Student: The target is the Activator of photopigment and puc expression from Hyphomicrobiales, possibly just one domain of it. Its sequence is: MYRLFYMSTARRDLEKAEVNRMLAAAALKNSLMGITGAIGYDGERFAQILEGDKNDVTGLMETIRADNRHSGIVIIAEKTVERRIYEGWGMKHMDSLIFDDFESAMADA

The starting binder is a nanobody, numbered sequentially along its chain: QVQLVESGGGLVQAEGSLRLSCLVSGDVFRLNLVGWYRQAPGKQREFVARIIGSSGIKYADSVRGRFTISKDNSKKTLYLQMGSLQPEDTAVYYCRLLGFDDYWGQGTQVTVSS

Backbone model:
């Protein structure tokens, strides 16, 4: 099991409806790939944790890097883990971008 | 607008091979989960194989080792190389692209005779 945490800068002109569509599509894709995780968006930045098979997470990150709805992607941490934190979540939405919550998630197992 | 067009189906003898292609219109092919599903007569549509990015490849257990999924981003084309075909592989094969919306092709018939 692989866990990856990244942050990025959102495109300034993203409408709330477009973000909601992105998150719904991501949740479905993640479910079909067996990927779980969480995302935070504060209007300026995305922060996301992804959990799953390393090849699948790596492949998904390729598509995330190519997505023009954000830029300045930085991998904060990545590790091999024994179990998921976000079991049952294709994408858990965080109400605010609280870095300590994501750092705590990366420290688990 | 995204459209998916499958080709390469047909009639083939058992143990034979076929290569399916799916041409994807639009500029979203590289960014999305793409894959193959199939539906045999009287059965539900089932997963065959999918790819995300260059490394996220998965196969159904029933086709592992016999089928190979690949894609060519420059040609916006998804492939399924099918080898060691058996009568149980007979189905309509569908291309799927999951982006903002969920897109399916119209399907291509594969018939494997014994």
């Amino acid at each position: 099991m692989y866990r990856l945490f990244y942050m990025s800068t959102a495109r300034r002109d993203l409408e709330k409806a477009e973000v909601n569509r992105m998150l719904a599509a991501a949740a479905l894709k993640n479910s079909l790939m067996g990927i779980t995780g969480a995302i935070g968006y504060d209007g300026e930045r995305f922060a996301q944790i992804l959990e799953g098979d390393k090849n699948d997470v790596t492949g998904l990150m390729e598509t995330i890097r190519a997505d023009n709805r954000h830029s300045g992607i930085v991998i904060i941490a990545e590790k091999t883990v024994e179990r998921r934190i976000y079991e049952g979540w294709g994408m858990k939405h965080m109400d605010s971008l609280i870095f300590d919550d994501f750092e705590s998630a990366m420290a688990d197992a | 607008q995204v459209q998916l067009v499958e080709s390469g189906g047909g009639l083939v003898q058992a143990e034979g091979s076929l290569r399916l292609s799916c041409l994807v219109s639009g500029d979203v092919f590289r960014l999305n989960l793409v894959g193959w599903y199939r539906q045999a007569p009287g059965k539900q549509r089932e997963f065959v194989a999918r790819i995300i990015g260059s490394s996220g490849i998965k196969y159904a257990d029933s086709v592992r080792g016999r089928f190979t999924i690949s894609k060519d981003n420059s040609k916006k084309t998804l492939y399924l190389q099918m080898g060691s075909l058996q009568p149980e592989d007979t189905a309509v094969y569908y291309c799927r692209l999951l982006g903002f919306d969920d897109y399916w092709g119209q399907g291509t018939q594969v018939t494997v005779s014994s």

Where do they meet?

Tutor: On a mostly helical surface of the target. One stretch supplies M22, A25, L28, K29, L32 and M33, another supplies N55, D56, T58, G59, L60, E62, T63 and A66, and D67 and R69 lie in a loop. Every structure and outcome here is a computational prediction, with no assay behind it.

Student: Each variant is compared with the parent sequence, the best design so far. What does S55K in the binder's CDR2 do?

Tutor: Predicted affinity falls. The binder's S55 rests against the target's N55 and hydrogen bonds to the backbone of N55 and G59. With lysine there is no reliable pose, so I can only infer that its long, charged chain is a poor substitute for a short hydroxyl.

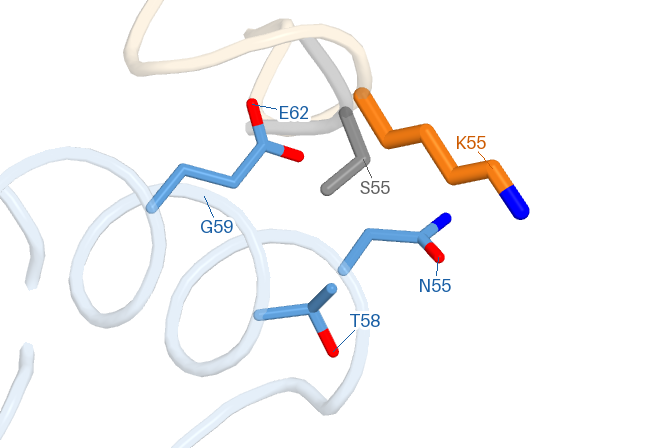
S55K near target N55, T58, G59 and E62, with the old side chain in gray, the new one in orange and target residues in blue. Each close-up shows one of several predicted models, with close polar atoms joined by dashes; a bond that most other predictions lack is treated as absent in the text.

Student: And S55A?

Tutor: It scores far below the parent sequence, and its placement is also uncertain. Alanine is essentially serine without the hydroxyl, which suggests that the hydrogen bonds to the target's backbone matter.

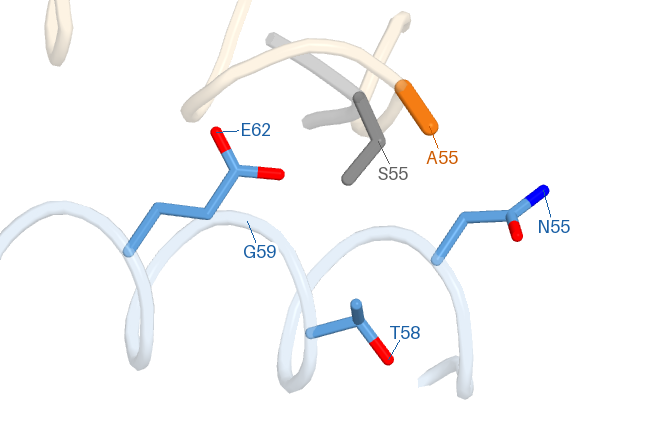
S55A with target N55, T58, G59 and E62.

Student: What about G53Y in CDR2 with F100H in CDR3?

Tutor: Predicted affinity falls steeply. In the parent sequence, G53 grazes the target's G59, E62 and T63, while F100 lies against its R21, M22 and R69. The variant has no dependable pose. Tyrosine may crowd the helix, but I cannot separate its effect from histidine's.

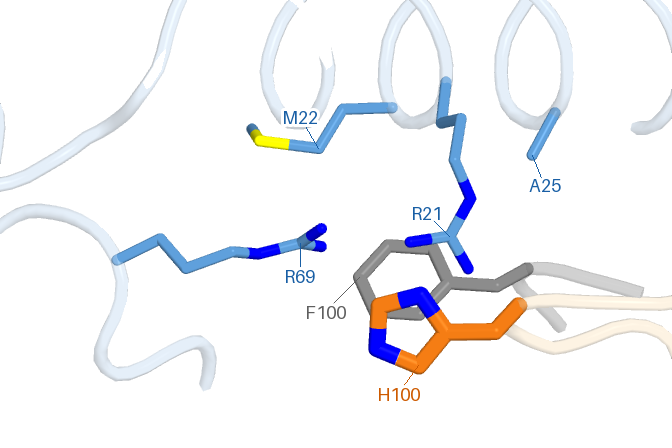
F100H, overlaid on the earlier design's pose, with target R21, M22, A25 and R69.

Student: How does G99L in CDR3 fare?

Tutor: Far below the parent sequence. G99 only brushes the target's A25, and the leucine variant cannot be placed with confidence. The loop may have little room for a bulky side chain there.

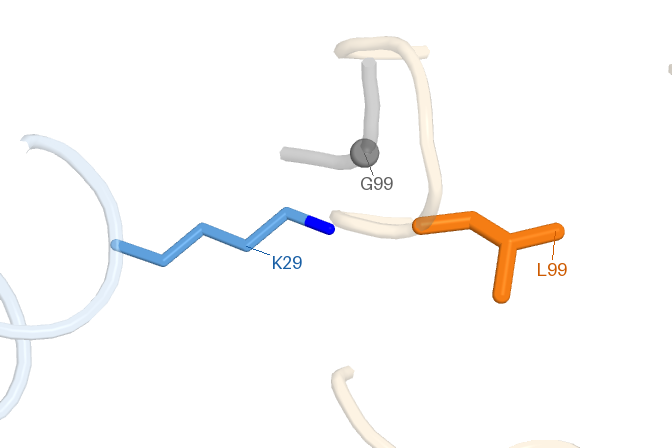
G99L with target K29.

Student: Suppose S55T and G99S come together.

Tutor: Predicted affinity rises, and this variant becomes the parent sequence. The binder's T55 keeps the hydrogen bonds to the backbone of target N55 and G59 and still rests on N55, consistent with a need for the hydroxyl. S99 brushes A25, as glycine did. These contacts are unchanged, so they don't explain the gain, and neither substitution can take the credit alone.

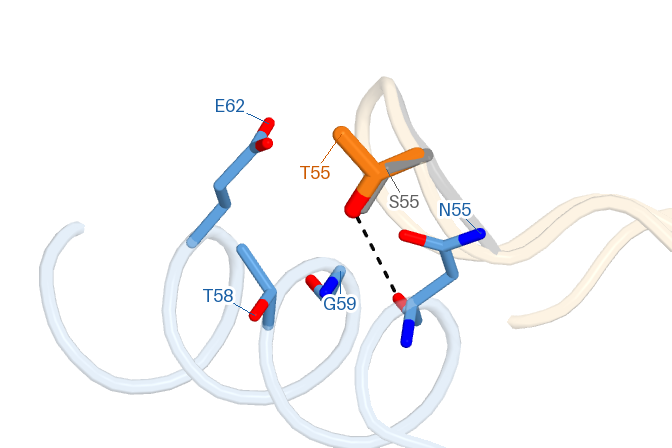
S55T with target N55, T58, G59 and E62.

Student: What happens with R50N and S54Y, both in CDR2?

Tutor: The variant scores below the parent sequence. R50 forms a salt bridge with the target's D56 and leans on M33, whereas the shorter, neutral asparagine just skims L32 and M33. Y54 keeps the backbone hydrogen bond to target E62 but trades serine's other hydrogen bond for packing. The binder's K58 picks up a contact with M33. Either lost polar interaction could account for the decline.

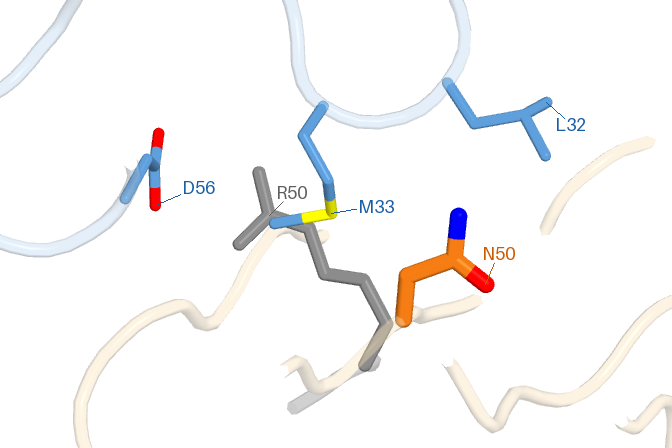
R50N with target L32, M33 and D56.

Student: And G53D?

Tutor: There is a large fall in predicted affinity, and no trustworthy pose. Aspartate would add bulk and a negative charge where glycine sits close to the target's G59, T63 and acidic E62. Crowding and repulsion are both plausible.

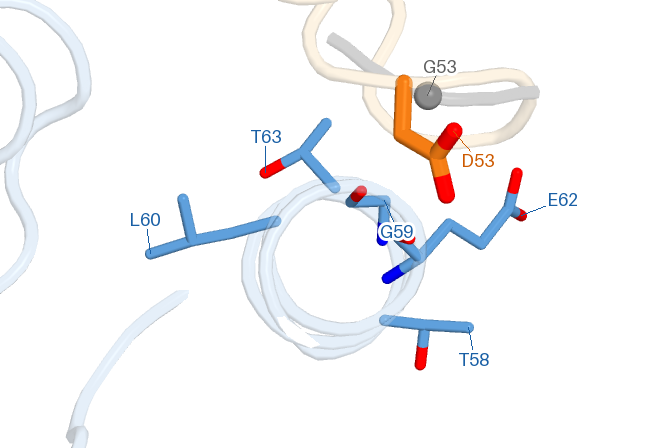
G53D, overlaid on the earlier design's pose, with target T58, G59, L60, E62 and T63.

Student: What does S54N do?

Tutor: It scores far below the parent sequence. S54 hydrogen bonds to the target's E62 through both backbone and side chain, while the asparagine variant finds no convincing pose. Serine's geometry may suit that pairing, though it is unclear why this variant fares worse than the one carrying tyrosine here.

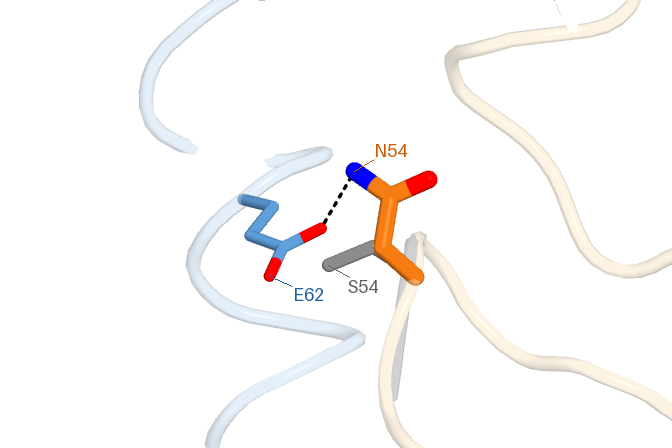
S54N with target E62.

Student: What about F100D?

Tutor: Predicted affinity rises, so D100 is carried forward. In the parent sequence, the phenylalanine lies against the target's M22 and R69. Aspartate gives up that packing for a salt bridge with R69, which probably suits the positive charge better. Elsewhere, the binder's I52 gains target D56 and loses T63, while its L31 comes off A66 and its R50 stops packing against M33.

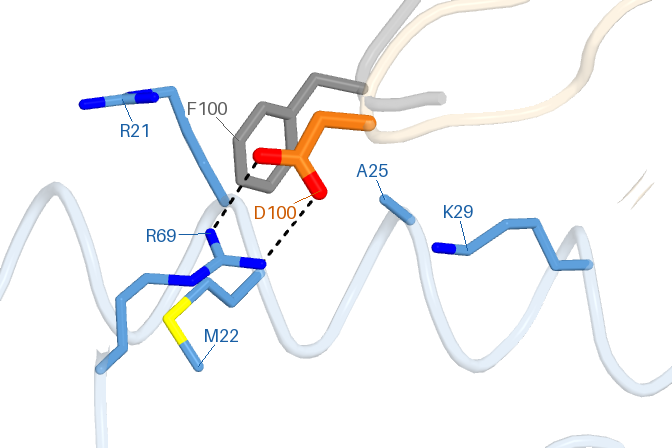
F100D with target R21, M22, A25, K29 and R69.

Student: How do I52D in CDR2 and S99W fare together?

Tutor: They score far below the parent sequence. I52 nestles against the target's M33, D56, G59 and L60. Aspartate keeps only M33 of these, and adds a salt bridge to K29. S99 lightly touches K29, whereas tryptophan lies against R69, and the binder's D100 loses its salt bridge there. The binder's R50 and L98 gain packing on M33 and L28. The new contacts seem not to repay the losses, though either substitution could be responsible.

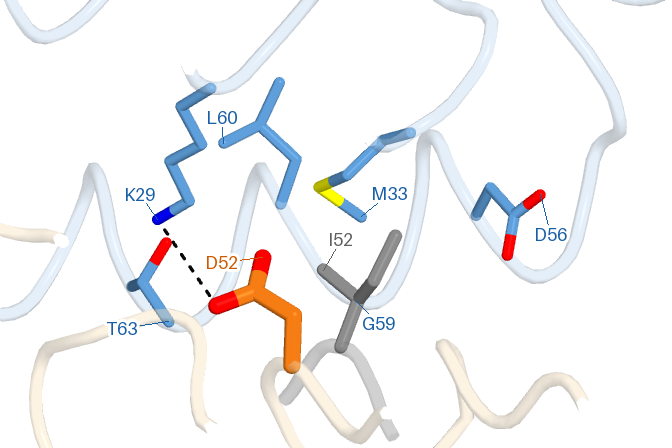
I52D with target K29, M33, D56, G59, L60 and T63.

Student: And I52N with G53Y?

Tutor: Predicted affinity falls sharply, with no credible pose to inspect. Asparagine makes a hydrophobic contact point polar, and tyrosine puts a ring where glycine skims the target's helix. Both are plausible liabilities, but this pair cannot tell them apart.

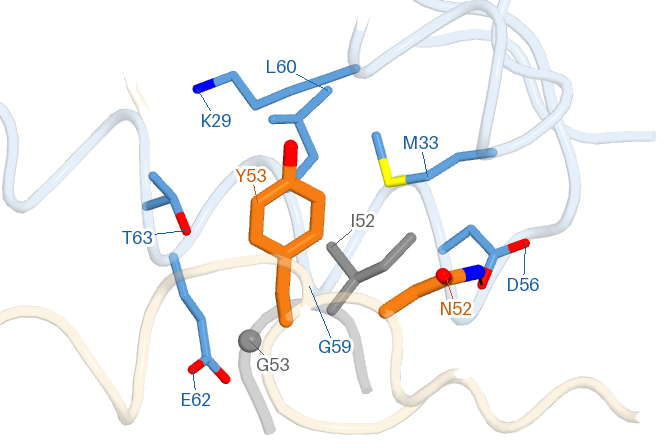
G53Y and I52N with target K29, M33, D56, G59, L60, E62 and T63.

Student: What does N32S in CDR1 do?

Tutor: It scores above the parent sequence and replaces it. N32 rests on the target's T63, while serine makes no lasting contact. Around it, the binder's L31, L33 and R50 gain packing against target A66, L32 and M33, respectively. R50 loses a hydrogen bond to the M33 backbone, and I52 leaves D56. The smaller residue may let its neighbors settle more snugly.

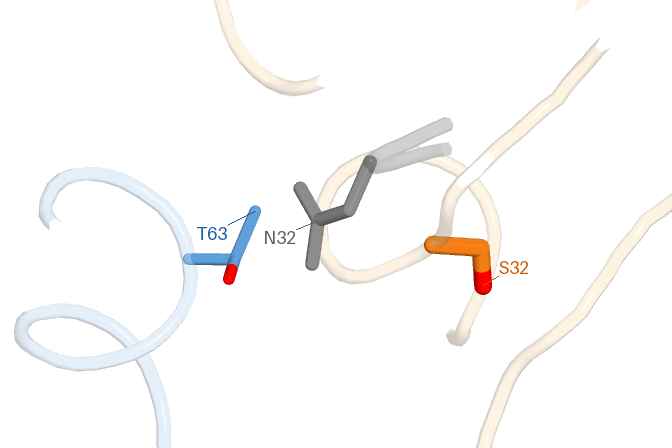
N32S with target T63.

Student: What about R96G in CDR3?

Tutor: Predicted affinity falls a long way. R96 only grazes the target's L32, and glycine has no consistent contact. The binder's L33, R50 and I52 lose packing against target L32, M33 and T63, although I52 regains D56 and the S99 backbone hydrogen bonds to K29. The arginine may support the loops' shape, which would explain why so slight a contact matters.

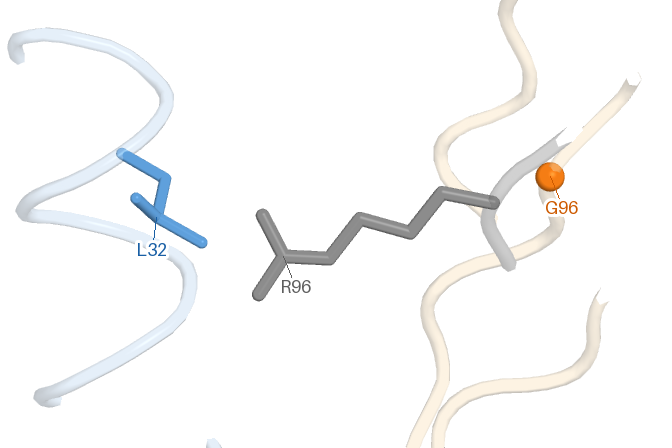
R96G with target L32.

Student: And L98I, also in CDR3?

Tutor: Predicted affinity holds about level, and the parent sequence stays. Isoleucine covers the target's L28 and K29 just as leucine does, and the binder's D102 adds a contact with L28. This spot appears to accept either branching pattern.

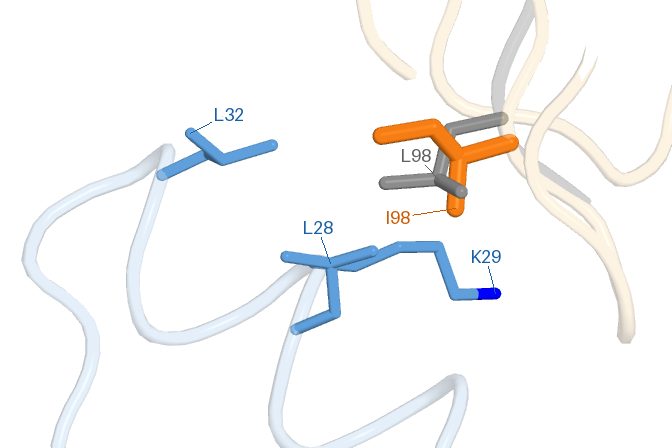
L98I with target L28, K29 and L32.

Student: How about L98Y?

Tutor: It scores about even with the parent sequence, so leucine remains. Tyrosine keeps the target's L28 and K29 and reaches L32, while the binder's L31 gains a backbone hydrogen bond to K29. There seems to be room for a ring, but the extra contacts bring no clear benefit.

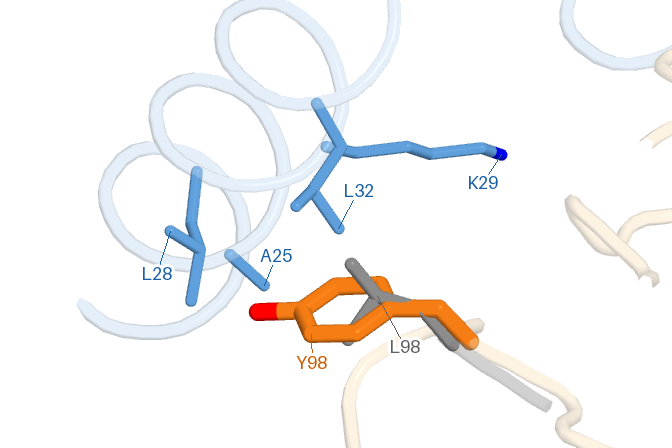
L98Y with target A25, L28, K29 and L32.

Student: And L98R?

Tutor: Predicted affinity falls heavily, and the pose becomes uncertain. Since tyrosine is tolerated, charge is a likelier cause than bulk. Arginine would bring a positive group beside the target's hydrophobic L28 and positive K29.

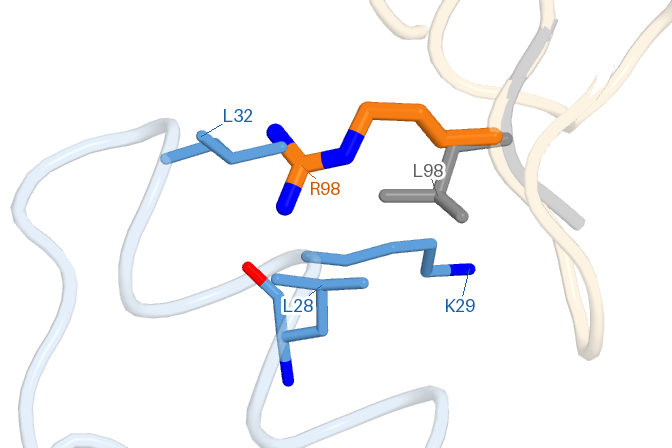
L98R, overlaid on the earlier design's pose, with target L28, K29 and L32.

Student: What does D100A do?

Tutor: It scores below the parent sequence. The salt bridge to the target's R69 disappears, and alanine merely brushes R21 and A25. Aspartate outperforms both phenylalanine and alanine, which suggests that its charge is what helps.

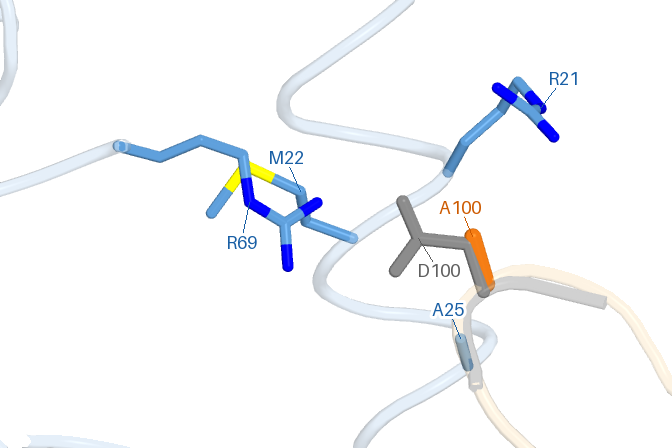
D100A with target R21, M22, A25 and R69.

Student: Which design is best overall?

Tutor: The one carrying N32S, S55T, G99S and F100D. Its predicted affinity is far above the start's, and its interface is modelled with confidence. Its sequence is: QVQLVESGGGLVQAEGSLRLSCLVSGDVFRLSLVGWYRQAPGKQREFVARIIGSTGIKYADSVRGRFTISKDNSKKTLYLQMGSLQPEDTAVYYCRLLSDDDYWGQGTQVTVSS

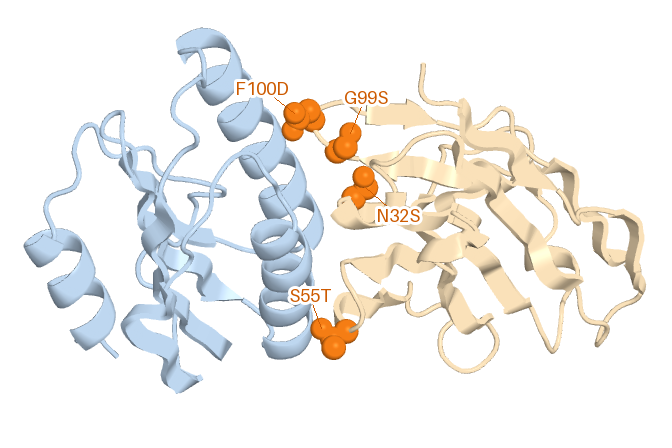
The whole final complex, with the target in pale blue, the binder in pale orange and side chains that differ from the start as orange spheres.

Student: So what does this target want from a binder?

Tutor: The predictions favor hydrophobic packing flanked by well-placed polar groups. The binder's L33 covers target K29, L32 and M33, its I52 covers M33, G59, L60 and T63, and its L31 meets A66. Position 98 lies on target L28 and K29, where leucine, isoleucine or tyrosine serves.

Among the polar contacts, the binder's R50 pairs with target D56, and its D100 with R69. Short hydroxyl side chains are favored at binder positions 54 and 55, with serine engaging target E62 and threonine the backbone of N55 and G59. The binder's G56 adds a backbone hydrogen bond to that same N55.

The predictions also favor glycine at binder position 53, small residues at 32 and 99, and keeping R96. They argue against a positive charge at 98, losing the hydroxyl at 54 or 55, and losing the acid at 100. Polar residues at 52 look unfavorable too, though they appear only alongside other substitutions.